# A nanobody against a bacterial plasmid maintenance system killer protein

The target, plasmid maintenance system killer protein: MIRSIRHKALRAYWIEGRTRGLNAEWLTRSAVILDALDSAVSPEDMDIPGLRFHRLKREMADRFSVRLTGNWRVTFAWSEQDAIDIDIEDYH

The starting nanobody, numbered sequentially along the chain: QLQLVESGGGLVQPGGSLRLSCAASGFALIPRTVAWVRQPHGKGLEYIATIDFPEGGIWYSDSVKGRFTISRDNAKNTLYLQMNSLKPEDTAMYYCARLHLPRGERTIKYKGQGTQVTVSS

Predicted starting complex, target first:
């Protein structure tokens, strides 16, 4: 389940249904990712074709990533059966 | 508490119209996949309409396509089903449901208590 979302606009989208503050091209992909995170009981449940799920490295090794679009990703940590500290990050 | 409450069912003659409502509380409809499903007496559930996202996320079963319209009011957090040209075979209990789709299979996560629609002369 989802326990916390760091990204303010993503949190407003999930909790309140507000679309302002998110790139319009992210809305569909973000909803798919959030629904999958809310249904997941472990990070590996996010290993879904097309999401490019992987664990991050070095000082971020307790976090995971799935692809949002282009150079953007959704990142998150895991605690028990819950996704925590969900964020949107630029990467290269 | 998460709740889905259906209303607007009733008795109607063939060719008539009804509008069903589903009030959601405890979660926002927009980022979730929501649906209308129906169950005729003594039969299984039939998925009749789904709405996923603002754009491109509406699906209808062939049995209702062109006659039924799914919509939502984001400000009221309410899902609707406009039913036109009703037929006796549309007689069923109608449920509003939140679905899971991440594994490519539709699974009901929550549904309401339902509202009865009866189409009879």

All structures and binding effects described here are computed predictions, and none has been measured at the bench.

## CDR1 and the target surface around W14

Trial 1 makes P31S in the binder's first loop, CDR1, and per the model, binding moves sharply downward relative to the parent, the best design so far. P31 rests against the target's Y13 and W14, and a proline ring is a good partner for aromatic side chains. Serine offers less nonpolar surface and frees the backbone, either of which may be why the variant cannot be placed reliably on the target.

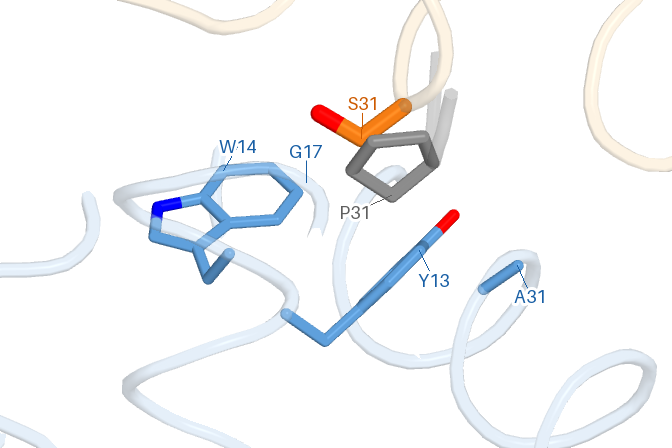
P31S beside target Y13 and W14, with the old side chain in gray, the new one in orange and target residues in blue. Here and below, any dashes link polar atoms that lie close in one sampled model; the description keeps to bonds found in a majority of the models.

Trial 2 pairs A28E with I30Q, and given these mutations, predicted binding drops steeply. In the parent, binder A28 lies against target E16, and binder I30 against target G17. The variant has no dependable pose. A glutamate could repel E16, and glutamine is a polar substitute for a hydrophobic contact, but the two effects cannot be separated.

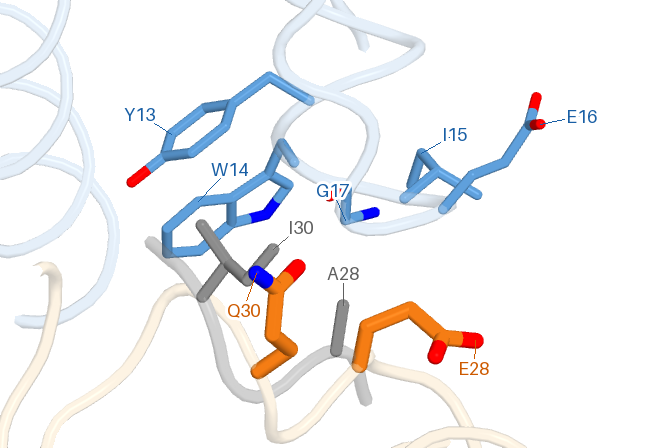
A28E and I30Q along the target stretch from Y13 to G17.

In the P31D, R32P variant of trial 3, the modelled interaction is greatly weakened. Binder R32 normally leans on target W14 and hydrogen bonds to its backbone, so residues 31 and 32 hold the same tryptophan. The mutations put a charge by the aromatic rings and remove the arginine's reach. Either could account for the lack of a convincing complex.

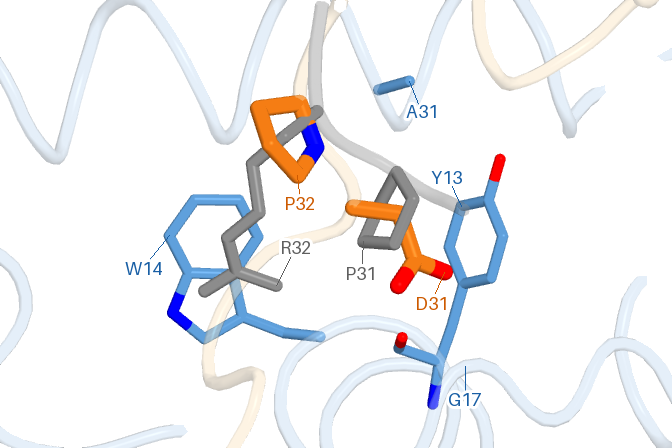
P31D and R32P near target Y13 and W14, with the variant laid onto the parent's pose.

Let's talk about P31W, trial 4: it badly hurts predicted binding. Tryptophan has plenty of nonpolar surface to offer target Y13 and W14, yet no clear binding mode emerges. Taken with serine, this suggests that the site depends on proline's compact shape or constrained backbone more than on hydrophobicity alone.

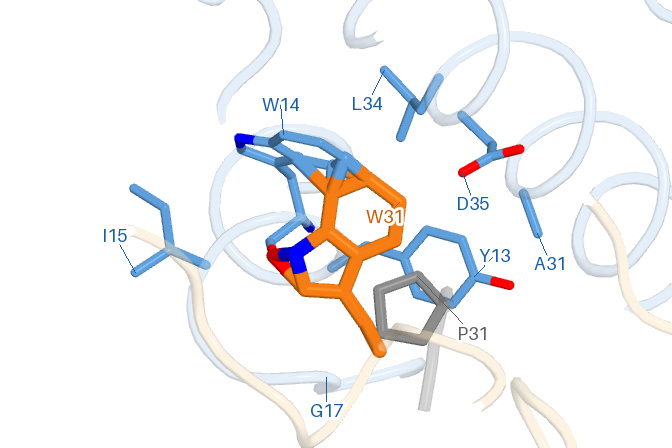
P31W with target Y13, W14, A31 and D35.

## Position 28 and the contacts from CDR2 and CDR3

Trial 5 combines A28E with H100S, and computed binding moves far below the parent's. H100, in the binder's CDR3, touches target S39 and hydrogen bonds to it, and serine may be too short to do the same. Binder residue 28 again brings an acid toward target E16. With two changes and an uncertain pose, neither can take the blame alone.

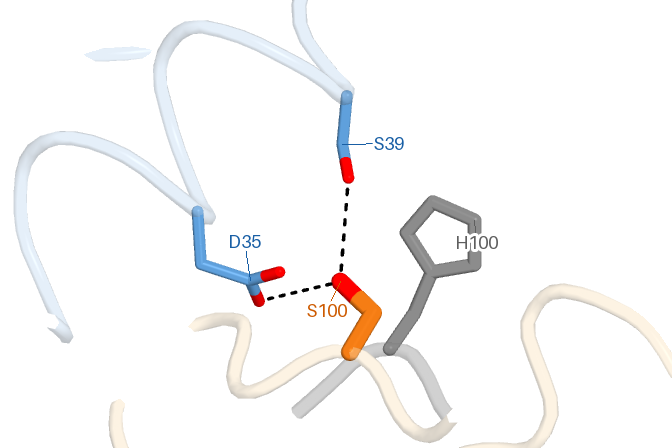
H100S beside target D35 and S39.

Given A28F alone, in trial 6, the binder's expected affinity drops a long way. The alanine's methyl group fits against target E16, whereas the phenylalanine variant finds no well-defined placement. The likely reading is that there is too little room here for a ring.

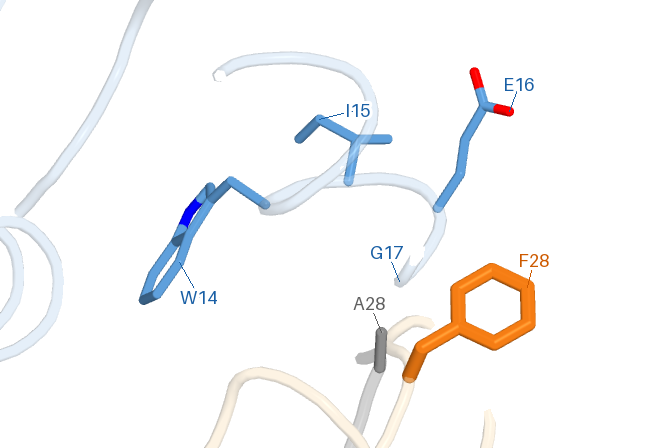
A28F next to target W14, I15, E16 and G17.

In trial 7's A28Y, F53S variant, the predicted interaction is weakened. Tyrosine brings another ring toward target E16, while serine removes the CDR2 phenylalanine that covers T28, A31 and V32 on a target helix. The pose is again unreliable, so contacts cannot tell us why the loss is milder than with A28F.

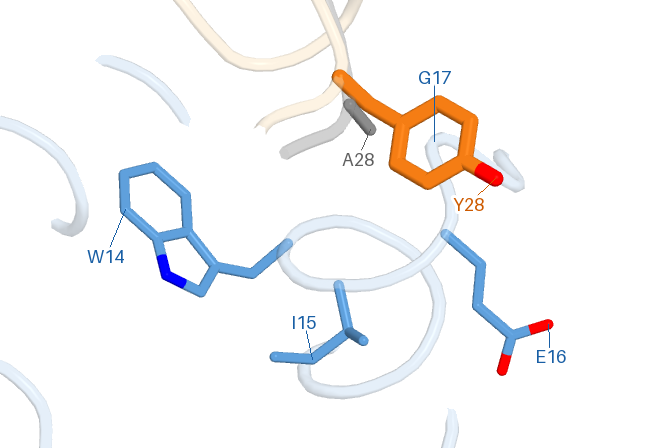
A28Y next to target W14, I15, E16 and G17.

## CDR1 and the target loop at G17

Now consider I30L, trial 8, which helps binding in the model. Isoleucine touches only target G17, while leucine keeps that contact and also reaches Y13. The two are the same size, but leucine branches farther from the backbone, which probably lets its tip meet the tyrosine. I30L is carried forward in the new parent.

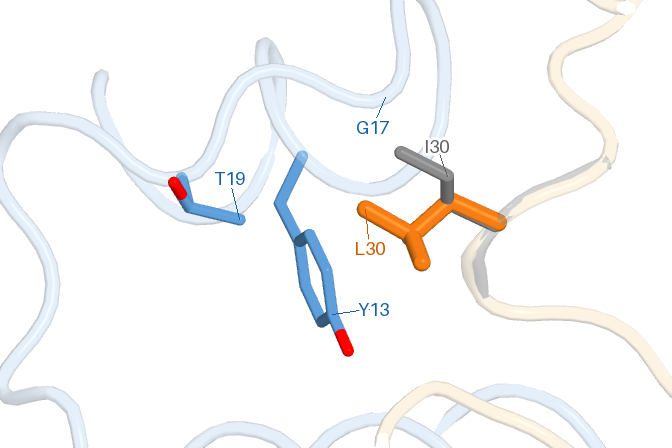
I30L with target Y13, G17 and T19.

After A28G in trial 9, modelled binding moves downward from that parent. The glycine makes a backbone-to-backbone hydrogen bond with target I15, but the packing against E16 is gone. Apparently the bond does not repay the lost methyl group and the added flexibility. Alanine stays.

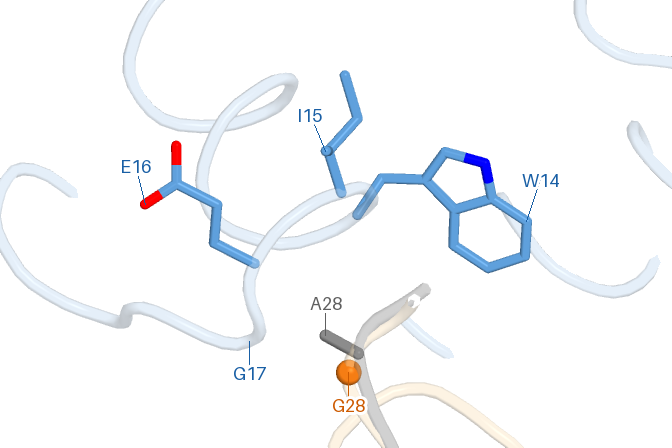
A28G beside target I15 and E16.

## CDR2 and the target helix at T28

Trial 10 makes F53P and E55S together, and predicted binding rises. Where phenylalanine spanned target T28, A31 and V32, proline packs only against A31, and the neighbouring binder P54 now settles onto T28. Binder residue 55 just grazes T28 before and after. Proline may set the loop in a better shape, and losing a glutamate may suit a binding site rich in acids, but the trial isolates neither. Both mutations join the parent.

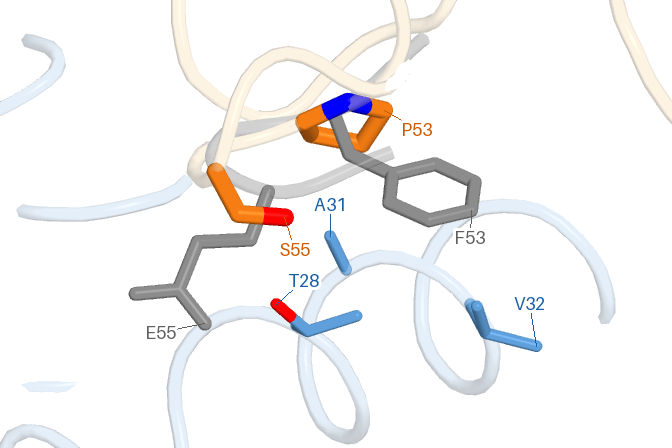
F53P and E55S with target T28, A31 and V32.

## The three loops across the binding face

In the L29F variant, trial 11, the computed interaction is strengthened. Neither side chain at this CDR1 position keeps a steady contact with the target, so the effect is presumably indirect, through how the loops are supported. Binder L30 shifts from target G17 to T19. In CDR3, L101 gains packing against target A36 and a backbone hydrogen bond to S39, while binder R98 gives up its salt bridges to target D35 and D38. L29F is kept, along with I30L, F53P and E55S.

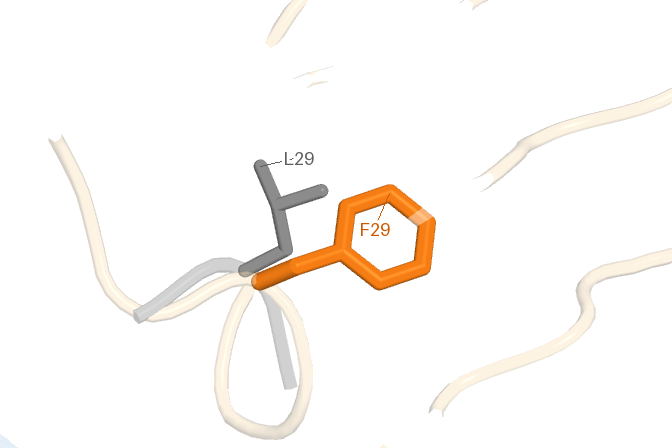
L29F, with no target residue close enough to be drawn.

Take P54V, trial 12, which severely hurts predicted binding. In the current parent, this CDR2 proline sits against target L27. Valine is similarly small and nonpolar, yet the variant has no trustworthy pose. That points to the backbone, where the adjacent prolines at 53 and 54 may fix a turn that valine cannot hold.

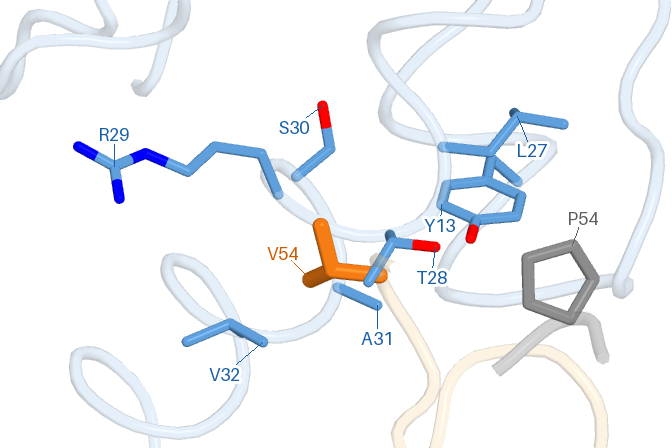
P54V near target L27, T28 and A31, with the variant laid onto the parent's pose.

Trial 13 repeats A28G on the current parent, and per the model, binding moves steeply downward. Glycine again loses the contact with target E16, and this time only brushes I15. A salt bridge appears between binder R103 and target D45 without rescuing the design. The alanine's methyl group seems to matter in both backgrounds.

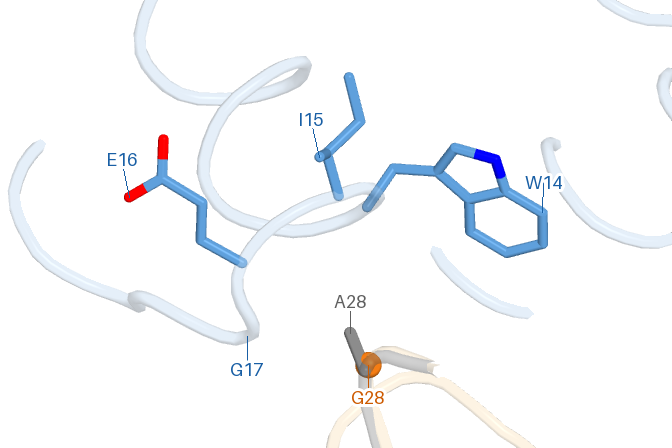
A28G with the target stretch from W14 to G17.

Given R98D at the base of CDR3, in trial 14, expected binding drops heavily. By now the arginine only skims target W14 and D38, and the aspartate has no lasting contact at all. Charge acts at a distance, though, and an acid near target D35 and D38 is probably repelled.

The changes spread across all three loops. Binder L30 slips from target T19 to G17, binder P53 loses a backbone hydrogen bond to target T28, and binder L101 leaves target A36, although binder H100 regains its packing against target S39.

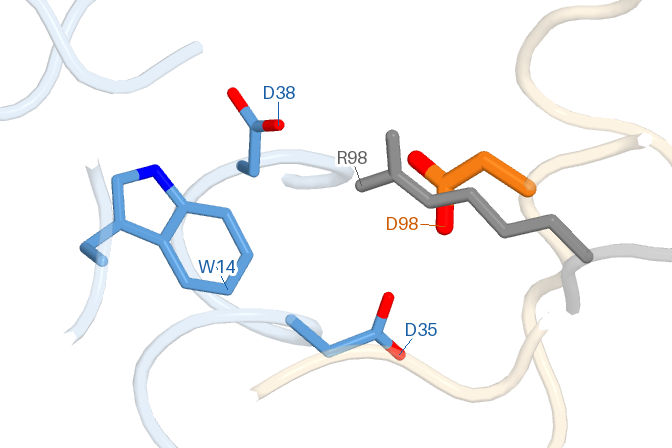
R98D with target W14, D35 and D38.

In the L30I variant of trial 15, the predicted interaction is roughly preserved. The restored isoleucine touches target G17 instead of Y13 and T19, and binder R103 forms a salt bridge with target D45. That bridge may offset the lost packing, or leucine's earlier advantage may depend on the surrounding loops. With no clear gain, the parent keeps L30.

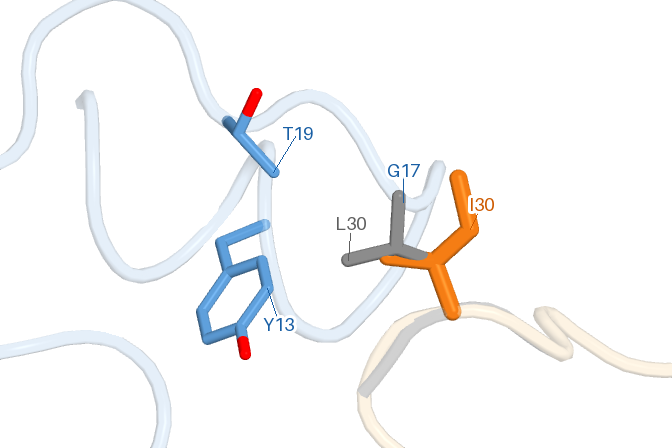
L30I with target Y13, G17 and T19.

Let's turn to P31T, trial 16: it does great harm to modelled binding. Threonine is close to proline in size, but it is polar and has no ring to lay against target Y13 and W14. As with the other replacements at this position, no credible complex results, which again suggests a need for proline itself.

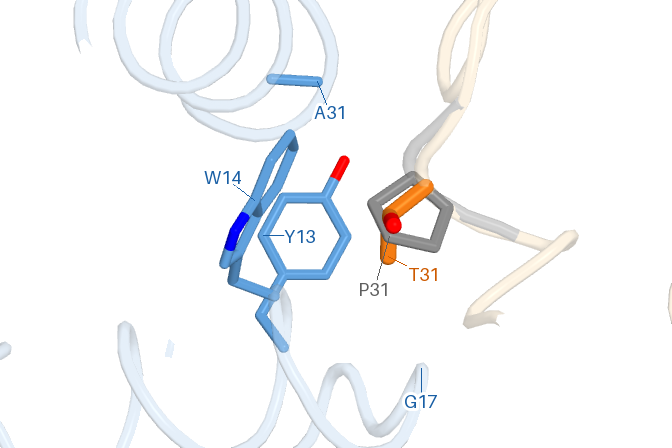
P31T near target Y13 and W14, with the variant laid onto the parent's pose.

## The whole interface

The best design is the one from trial 11, carrying L29F, I30L, F53P and E55S. It is predicted to bind far better than the starting nanobody, and its interface is modelled with confidence.

Its sequence: QLQLVESGGGLVQPGGSLRLSCAASGFAFLPRTVAWVRQPHGKGLEYIATIDPPSGGIWYSDSVKGRFTISRDNAKNTLYLQMNSLKPEDTAMYYCARLHLPRGERTIKYKGQGTQVTVSS

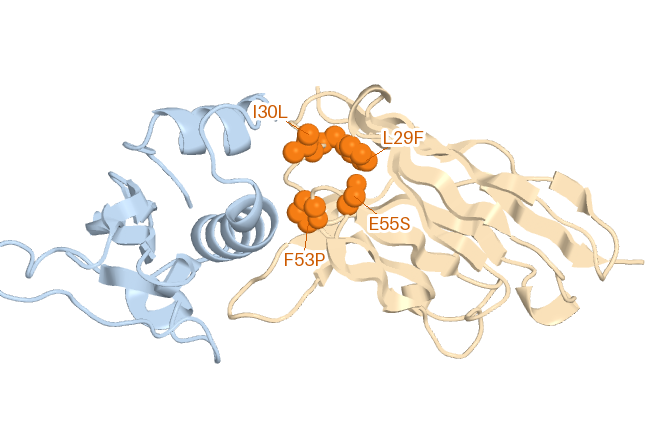
The final complex, with the target in pale blue, the binder in pale orange and the side chains that differ from the start as orange spheres.

Against the target's stretch from Y13 to T19, the predictions favor a closely fitted CDR1. That means alanine at 28 against target E16, proline at 31 on Y13 and W14, and an aliphatic side chain at 30, where leucine does at least as well as isoleucine. Binder R32 also holds W14, though it is never mutated alone. Phenylalanine is preferred to leucine at 29, even without a steady target contact.

Along the target helix from L27 to A31, they favor compact prolines at binder positions 53 and 54 with serine at 55, bearing in mind that P53 and S55 are supported only as a pair. Farther along, binder L101 and P102 cover target D35, A36 and S39. The acids in this region appear to suit basic partners: binder K109 forms a salt bridge with target D38, binder R103 lies against target D45, and binder R98 sits near D38. Of these CDR3 residues, only R98 is tested directly.

The changes to avoid, by these predictions, are replacing P31 or P54, putting glycine, an aromatic ring or probably an acid at 28, and reversing the charge at 98.